# Swapping side chains on a minibinder for a SnoaL-like protein

The target is a SnoaL-like domain-containing protein from Betaproteobacteria.

Target sequence: MTISQAGADNWLRNYGKAWEEAAPQRAGELFTEDCRYYETPFSEPEIGRDGVAKYWQAVPDSQSDVVFQHMVLAVQGQTVIAHWSASFTRLPSGNHVRLDGVFVLEFTDAGLCSSLREWWHREETPPK

Starting minibinder: GVKLKGPPGHGDELDFDVENMGDEEFEIEKAAFQEYLKRFGARLERQKESGKYPEEELKEQFEELEEDIEDYKEFVEDWHEAKARQ

Modelled complex:
Amino acid sequence: MTISQAGADNWLRNYGKAWEEAAPQRAGELFTEDCRYYETPFSEPEIGRDGVAKYWQAVPDSQSDVVFQHMVLAVQGQTVIAHWSASFTRLPSGNHVRLDGVFVLEFTDAGLCSSLREWWHREETPPK
Amino acid sequence: GVKLKGPPGHGDELDFDVENMGDEEFEIEKAAFQEYLKRFGARLERQKESGKYPEEELKEQFEELEEDIEDYKEFVEDWHEAKARQ
Repeated sequence: MTISQAGADNWLRNYGKAWEEAAPQRAGELFTEDCRYYETPFSEPEIGRDGVAKYWQAVPDSQSDVVFQHMVLAVQGQTVIAHWSASFTRLPSGNHVRLDGVFVLEFTDAGLCSSLREWWHREETPPK
Repeated sequence: GVKLKGPPGHGDELDFDVENMGDEEFEIEKAAFQEYLKRFGARLERQKESGKYPEEELKEQFEELEEDIEDYKEFVEDWHEAKARQ
């Protein structure tokens, strides 16, 4: 089956809301119980909803003023490619962080993500 | 973000340039540090009250919080000492 462009867009909107609202459990609920979450191509992935939620605890712990944006670039079957960007204040340093990257996402028929891979660049500057 | 995305080998290290930090920057950085300590402390207290987390893991994290509190005090003291030298 094929995820629709609107479905992919809605999933990314919910991902962004979870981040902006510092909600690790809601982020985990976007994924399958056996999902793989590859923050970087060089490390072992976070595994499952609980792995994602645990990894996301950094958001309420250390981030403020999160803004997330996305654009679905392509949908092919259950695979979605999206551009995204985010900015936030990192704690305790107070630095301003900007991220710009790409997701490659795999979905199930239930509309949950089974695999997230990302590549991104980071700019981090002291507060003014 | 959601991700602990930092440069390799430089993740959580703090490096405040107190010698060149003005009053406004100091207040911003001080407030950010205070917010972090508040959040970390509040999370550890919630986890302790829940009874769902291993006591040894919580002990290690409370010790980390104590170290972070000392780092905060050192930051504030260092800034005031640098300011007094100007």

Every structure and binding outcome here is a computer prediction, not a measurement.

## 1. What do V2I, K3Y and R39H do to the starting binder?

Predicted binding is much weaker. In the binder's opening loop, Val2 originally nestles against the target's Trp19, Tyr55, Trp56 and Val59, with Lys3 also on Tyr55. From the binder's first helix, Arg39 hydrogen-bonds to the target's Ser64 and the backbone of Pro60 and Gln63. Histidine may be too short for that job, but the variant has no reliable placement to inspect. The start remains the running best.

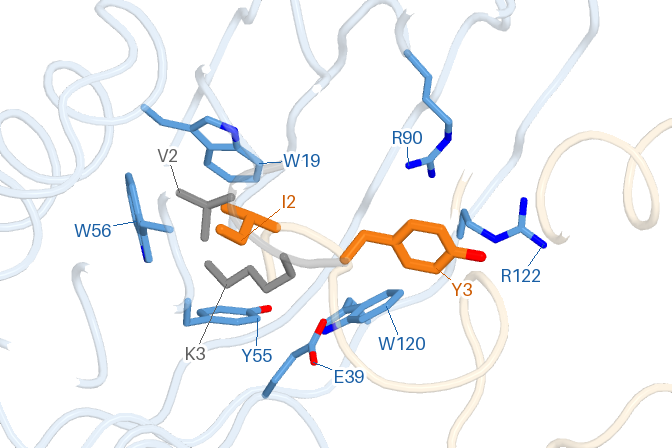
V2I and K3Y near the target's Trp19, Tyr55 and Trp56, with old side chains gray, new ones orange and target residues blue. In every panel, a dashed line is a polar contact in that particular model; the text counts only contacts that most of the models share.

## 2. How does R39H fare with E25D and E29A?

This set is also predicted to be very harmful, leaving the binding position uncertain. Alanine trims the binder's Glu29, which leans on the target's Pro127, while aspartate shortens the barely engaged Glu25. Losing the binder's Arg39 is common to both trials, making it a suspect.

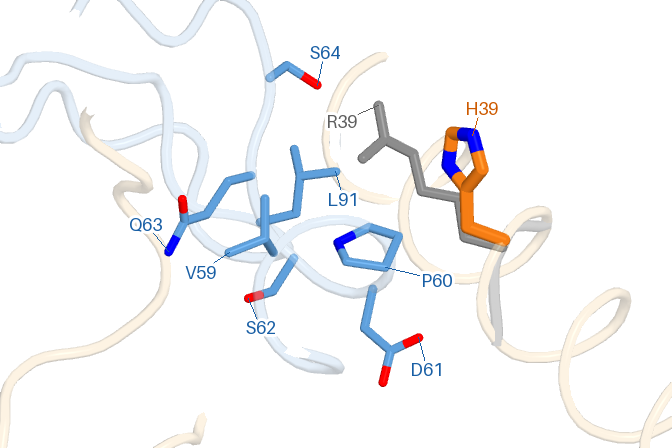
R39H overlaid on the earlier pose, by the target's Pro60, Gln63 and Ser64.

## 3. What happens with G6N and Y36L?

The predicted effect is strongly negative, with no convincing complex. The binder's Tyr36 lies against the target's Leu91 and Pro92, and leucine may cover them less well than a broad ring. The binder's Gly6 only grazes target Arg122, but replacing it could restrict the loop's bending.

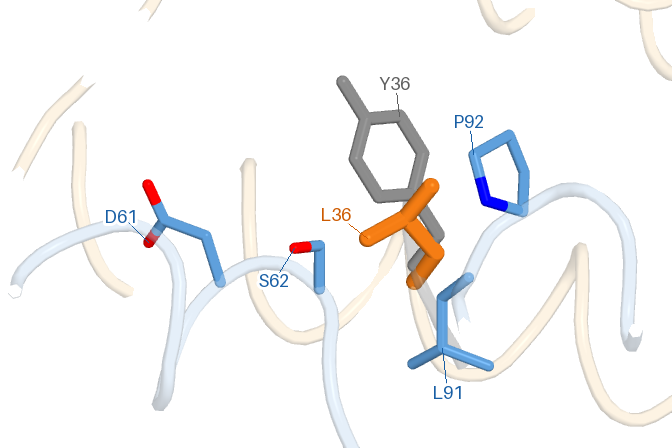
Y36L overlaid on the earlier pose, beside the target's Leu91 and Pro92.

## 4. Where do E29D, R39M and R43N lead?

They lead to far weaker predicted binding and no dependable pose. Methionine cannot donate the side-chain hydrogen bonds of the binder's Arg39, and neutral asparagine cannot replace the salt bridge from binder Arg43 to target Asp61. Either loss could matter, as could shortening the binder's Glu29 beside target Pro127.

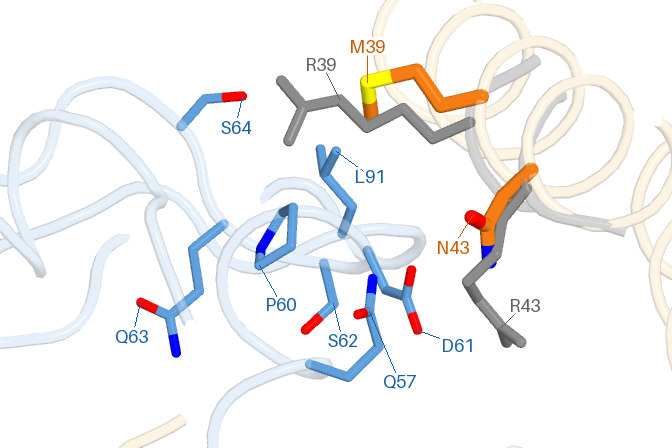
R39M and R43N overlaid on the earlier pose, near the target's Asp61, Gln63 and Ser64.

## 5. What comes of pairing L4F with L14E?

The pair is predicted to be harmful, though less so than the preceding sets, and its placement is unclear. The binder's Leu14 rests on the target's Pro92 and Ser93, where a charged glutamate may be a poor substitute. Phenylalanine adds bulk at the binder's Leu4, which only brushes the target.

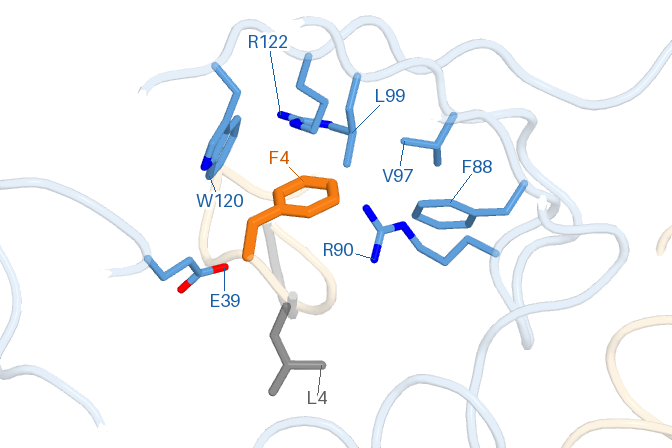
L4F with the target's Glu39, Arg90, Leu99 and Trp120.

## 6. How do K3R, L4M and A32V affect binding?

Predicted binding becomes much weaker, and no clear pose emerges. Arginine keeps the charge of the binder's Lys3, which sits on target Tyr55, and methionine keeps position 4 hydrophobic. Valine might crowd the target's Leu91, Pro92 and Gly94, which binder Ala32 just reaches, but the contacts offer no firm explanation.

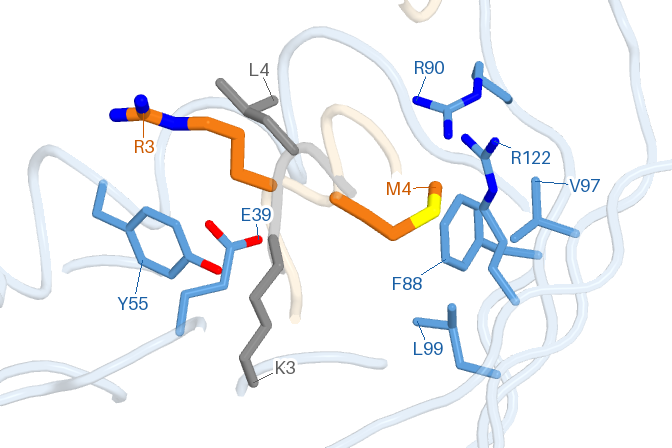
K3R and L4M near the target's Glu39, Tyr55 and Arg90.

## 7. What about P7I, E25D and R43K?

Their predicted effect is strongly negative, with the binder's position unresolved. Isoleucine removes the rigid ring of binder Pro7, which meets target Arg122, and the binder's peripheral Glu25 gets shorter. Lysine at binder position 43 could still pair with target Asp61, so keeping that charge is not enough to protect this combination.

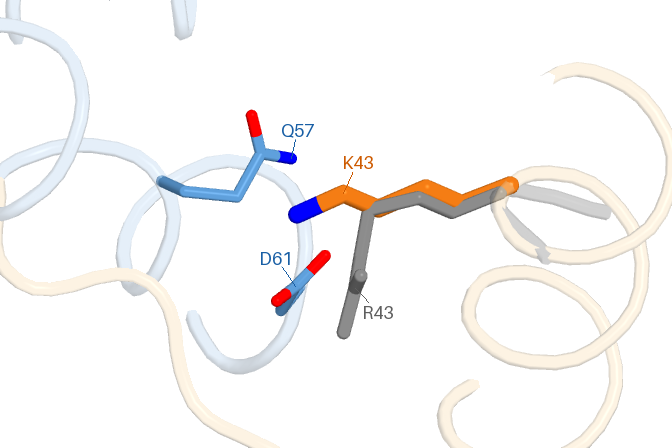
R43K overlaid on the earlier pose, beside the target's Gln57 and Asp61.

## 8. What is the effect of V2I, E29T and R39L?

Together they are predicted to be very harmful, and give no trustworthy complex. Leucine at binder position 39 might still touch target Leu91, but it has no polar tip for the backbone of Pro60 and Gln63. The swaps at binder Val2, by the target's aromatic residues, and Glu29, by its Pro127, could also contribute.

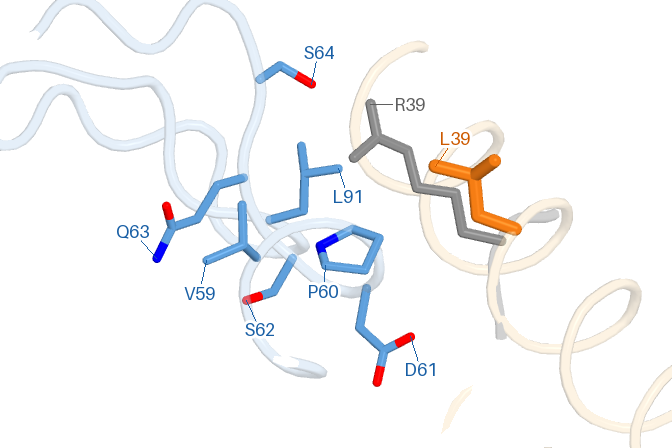
R39L overlaid on the earlier pose, near the target's Pro60, Gln63 and Leu91.

## 9. How does the binder respond to L4Q, E29D and R39P?

Its predicted binding is far weaker, with no settled pose. Proline removes the hydrogen-bonding side chain of binder Arg39 and may distort the helix too. The binder's lightly engaged Leu4 also turns polar, and Glu29 shortens beside target Pro127. The start is still the running best.

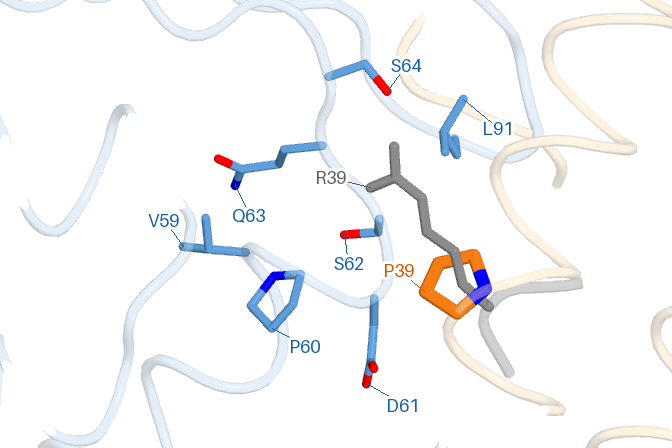
R39P overlaid on the earlier pose, by the target's Pro60, Gln63 and Ser64.

## 10. What do V2I, K5N and E25A do together?

Predicted binding is stronger, and all three swaps enter the running best. The pose shifts: binder residue 2 leaves the target's Trp19, Tyr55, Trp56 and Val59 to lie against Pro92. The binder's Lys5 had a salt bridge to target Glu118 and a backbone hydrogen bond to Arg90, whereas Asn5 merely skims Tyr55 and Ala58. Binder Ala25 stays peripheral.

Those losses do not explain a gain. The loop may have found a better overall arrangement, but no single swap can take the credit.

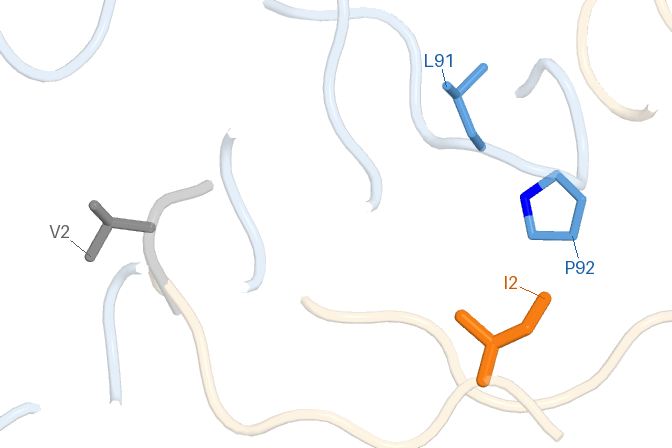
V2I beside the target's Leu91 and Pro92, with the earlier binder overlaid on the variant's pose.

## 11. What follows from L4Y, E35M and Y36R?

The predicted effect is strongly negative, and the docking becomes uncertain. The binder's Glu35 and Tyr36 both press on target Leu91, with Tyr36 also covering Pro92. A charged, flexible arginine may suit that nonpolar patch less than a ring does. Binder Leu4 has no consistent contact to lose, though tyrosine needs more room.

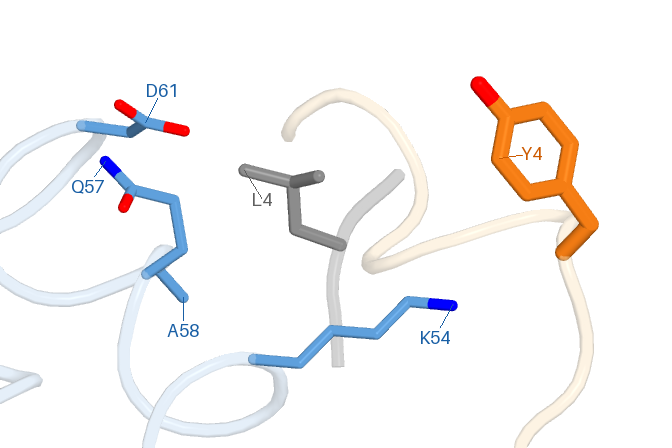
L4Y overlaid on the earlier pose, near the target's Lys54, Gln57 and Ala58.

## 12. What do N5R, P8R and G11I bring?

They are predicted to be harmless, with binding about unchanged, and are not kept. The binder's Pro8 sits against target Glu118 and Trp120. Its replacement, Arg8, hydrogen-bonds to the target's Tyr15 and Tyr37, forms a salt bridge with Glu118, and lies along Trp19, Tyr55, Trp56 and Val59. Binder Arg5 and Ile11 make little or no contact. A richer-looking interface need not mean better predicted binding.

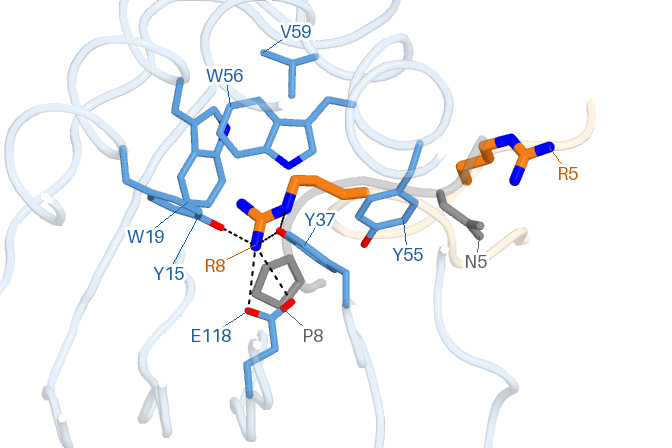
P8R and N5R with the target's Tyr15, Trp19, Tyr37 and Glu118, the earlier binder overlaid on the variant's pose.

## 13. How do G6I, A32I and R43K turn out?

Predicted binding is much weaker, without a credible pose. The backbone of binder Gly6 now hydrogen-bonds to target Tyr55, an arrangement that bulky isoleucine might disturb. As with valine earlier, enlarging binder Ala32 could crowd the target's Leu91 to Gly94. Lysine also lacks the forked tip that binder Arg43 offers target Asp61.

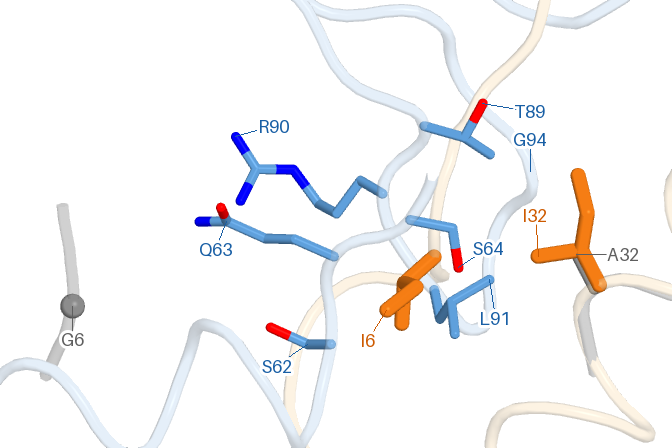
A32I and G6I overlaid on the earlier pose, near the target's Gln63, Arg90, Leu91 and Gly94.

## 14. What changes with P7K, H10N and E29R?

The set is predicted to be very helpful, and all three swaps join the running best. Like the glutamate before it, binder Arg29 rests on target Pro127, but it also hydrogen-bonds to Asn95 and the backbone of Ser93. Arginine's reach and hydrogen-bond donors plausibly explain some of the gain, though this swap is never tested alone.

The pose shifts as well. Binder Pro7 lay on the target's Tyr55 and Val59, while Lys7 only brushes Arg90, Arg122 and Glu124. Binder position 10 loses its faint contacts, and Arg39 gives up its bond to target Ser64.

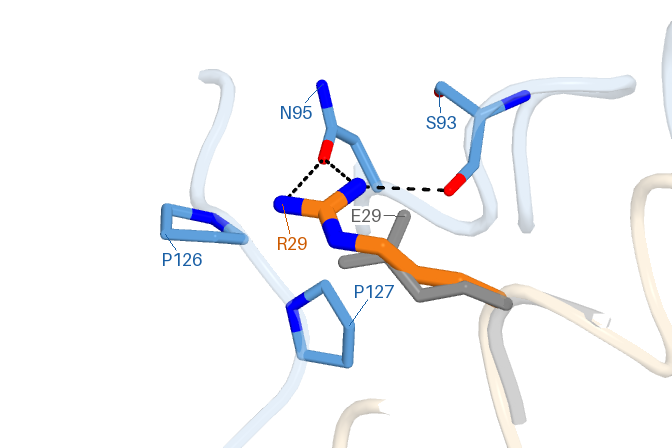
E29R with the target's Ser93, Asn95 and Pro127.

## 15. What do E24D, R29K and R39K do to the running best?

Their predicted effect is strongly negative, although each preserves charge. Binder Asp24 loses the salt bridge that Glu24 made with target Lys128. Binder Lys29 still reaches the target's Ser93 backbone and Pro127, but misses Asn95. Binder Lys39 retains the arginine's contacts, so the visible losses point toward positions 24 and 29, where the shorter side chains may lack reach.

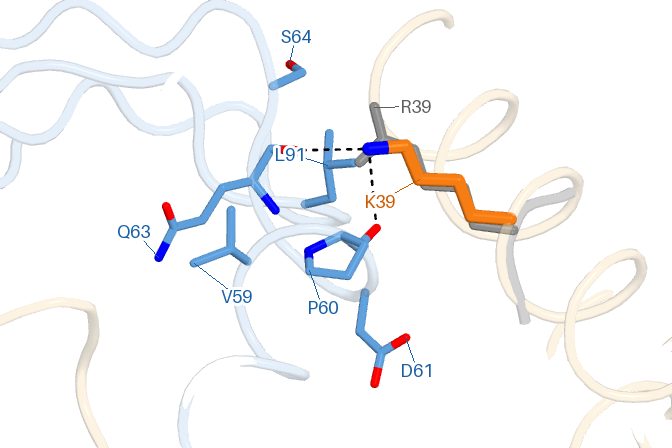
R39K beside the target's Pro60, Gln63 and Leu91.

## 16. How does the combination of L14K, Y36L and R39I fare?

It is predicted to be very harmful, and the binder finds no reliable position. The binder's Leu14, Tyr36 and Arg39 all touch the target's stretch from Leu91 to Ser93. Adding a charge, removing a ring and dropping hydrogen-bond donors may each loosen that grip.

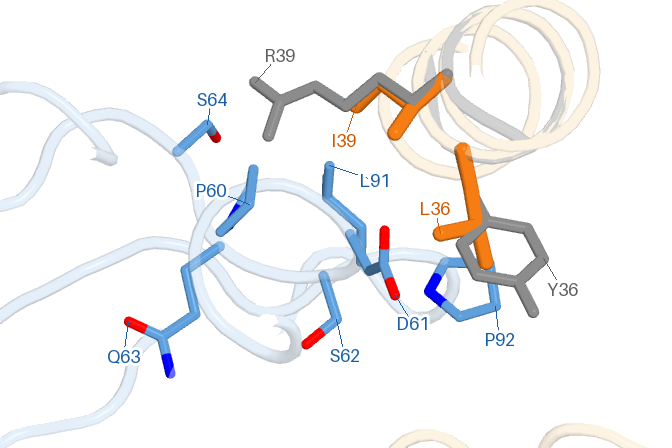
R39I and Y36L overlaid on the earlier pose, near the target's Gln63, Leu91 and Pro92.

## 17. What results from A25L, Y36N and R43E?

Predicted binding is far weaker, with the pose in doubt. Glutamate at binder position 43 would face target Asp61 with a like charge, and a small, polar Asn36 would leave the target's Leu91 and Pro92 less covered. Binder position 25 hardly touches the target, making it a less obvious cause.

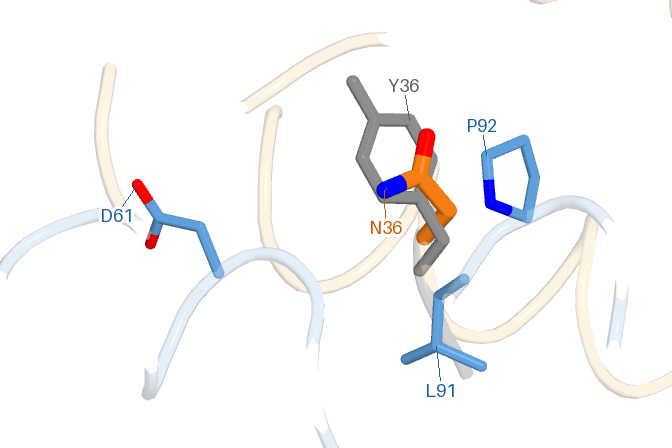
Y36N with the target's Asp61, Leu91 and Pro92.

## 18. What happens with N5K and A25E?

The predicted effect is positive, and this pair, which restores two starting residues, is carried into the running best. Binder Asn5 had no stable contact, whereas Lys5 hydrogen-bonds through its backbone to target Arg90. Binder Glu25 stays at the margin, near target Pro127.

The loop rearranges again. Binder Ile2, which had returned to the target's Trp19, Tyr55 and Trp56, moves to Pro92, while binder Lys7 gains a hydrogen bond to target Tyr15 and contact with Trp19. Reversing swaps from trial 10 is now predicted to help, suggesting that their value depends on the surrounding sequence.

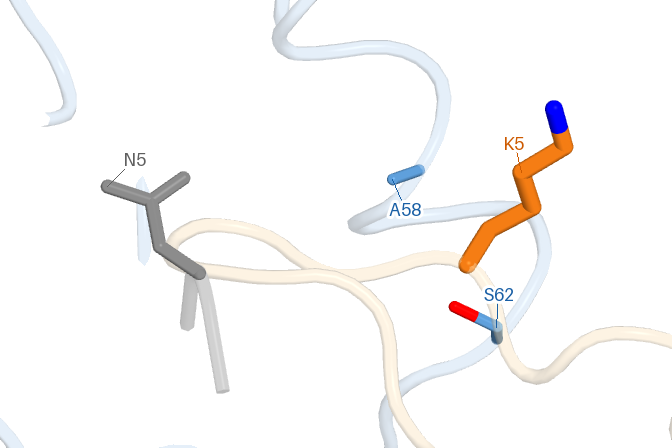
N5K near the target's Ala58 and Ser62, with the earlier binder overlaid on the variant's pose.

## 19. What do Y36D and R43M do?

They make predicted binding much weaker and leave no convincing pose, so neither is kept. Aspartate at binder position 36 would put a charge against the target's nonpolar Leu91 and Pro92. Methionine at 43 cannot form a salt bridge with target Asp61.

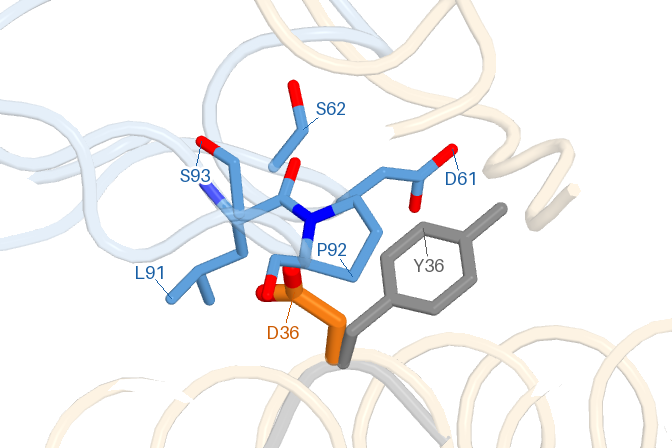
Y36D overlaid on the earlier pose, near the target's Asp61, Leu91 and Pro92.

## What does this target want from a binder?

The best design overall comes from trial 18. It differs from the start by V2I, P7K, H10N and E29R, and has much stronger predicted binding and a confidently modelled interface.

Final sequence: GIKLKGKPGNGDELDFDVENMGDEEFEIRKAAFQEYLKRFGARLERQKESGKYPEEELKEQFEELEEDIEDYKEFVEDWHEAKARQ

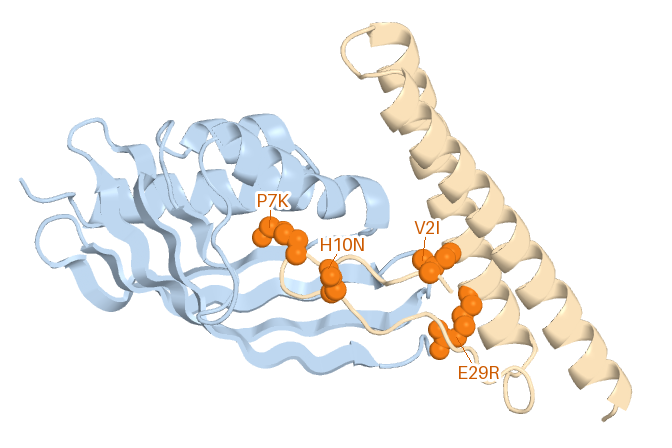
The whole final complex, with the target pale blue, the binder pale orange and side chains that differ from the start as orange spheres.

The predictions favor keeping the binder's first helix anchored. That means an aromatic Tyr36 over the target's Leu91 and Pro92, Arg39 donating hydrogen bonds around Pro60, Gln63 and Ser64, and Arg43 pairing with Asp61. Every variant that replaces one of these three has much weaker predicted binding, though always alongside other swaps. Binder Arg29 adds bonds to the target's Ser93 and Asn95, while hydrophobic Ile2, Leu14 and Phe33 surround target Pro92.

The binder's opening loop is more adaptable, with different residues taking turns against the target's Trp19, Tyr55, Trp56 and Val59. In the final model, binder Lys7 lays its long chain there and hydrogen-bonds to target Tyr15. Binder Pro8 rests on target Leu99 and Trp120, and the backbone at binder positions 5, 9 and 10 supplies further hydrogen bonds.

With the same caution about grouped swaps, the predictions argue against enlarging the binder's Gly6 or Ala32, placing a charge at 14 or 36, shortening Glu24, or assuming that lysine can stand in for arginine along the helix.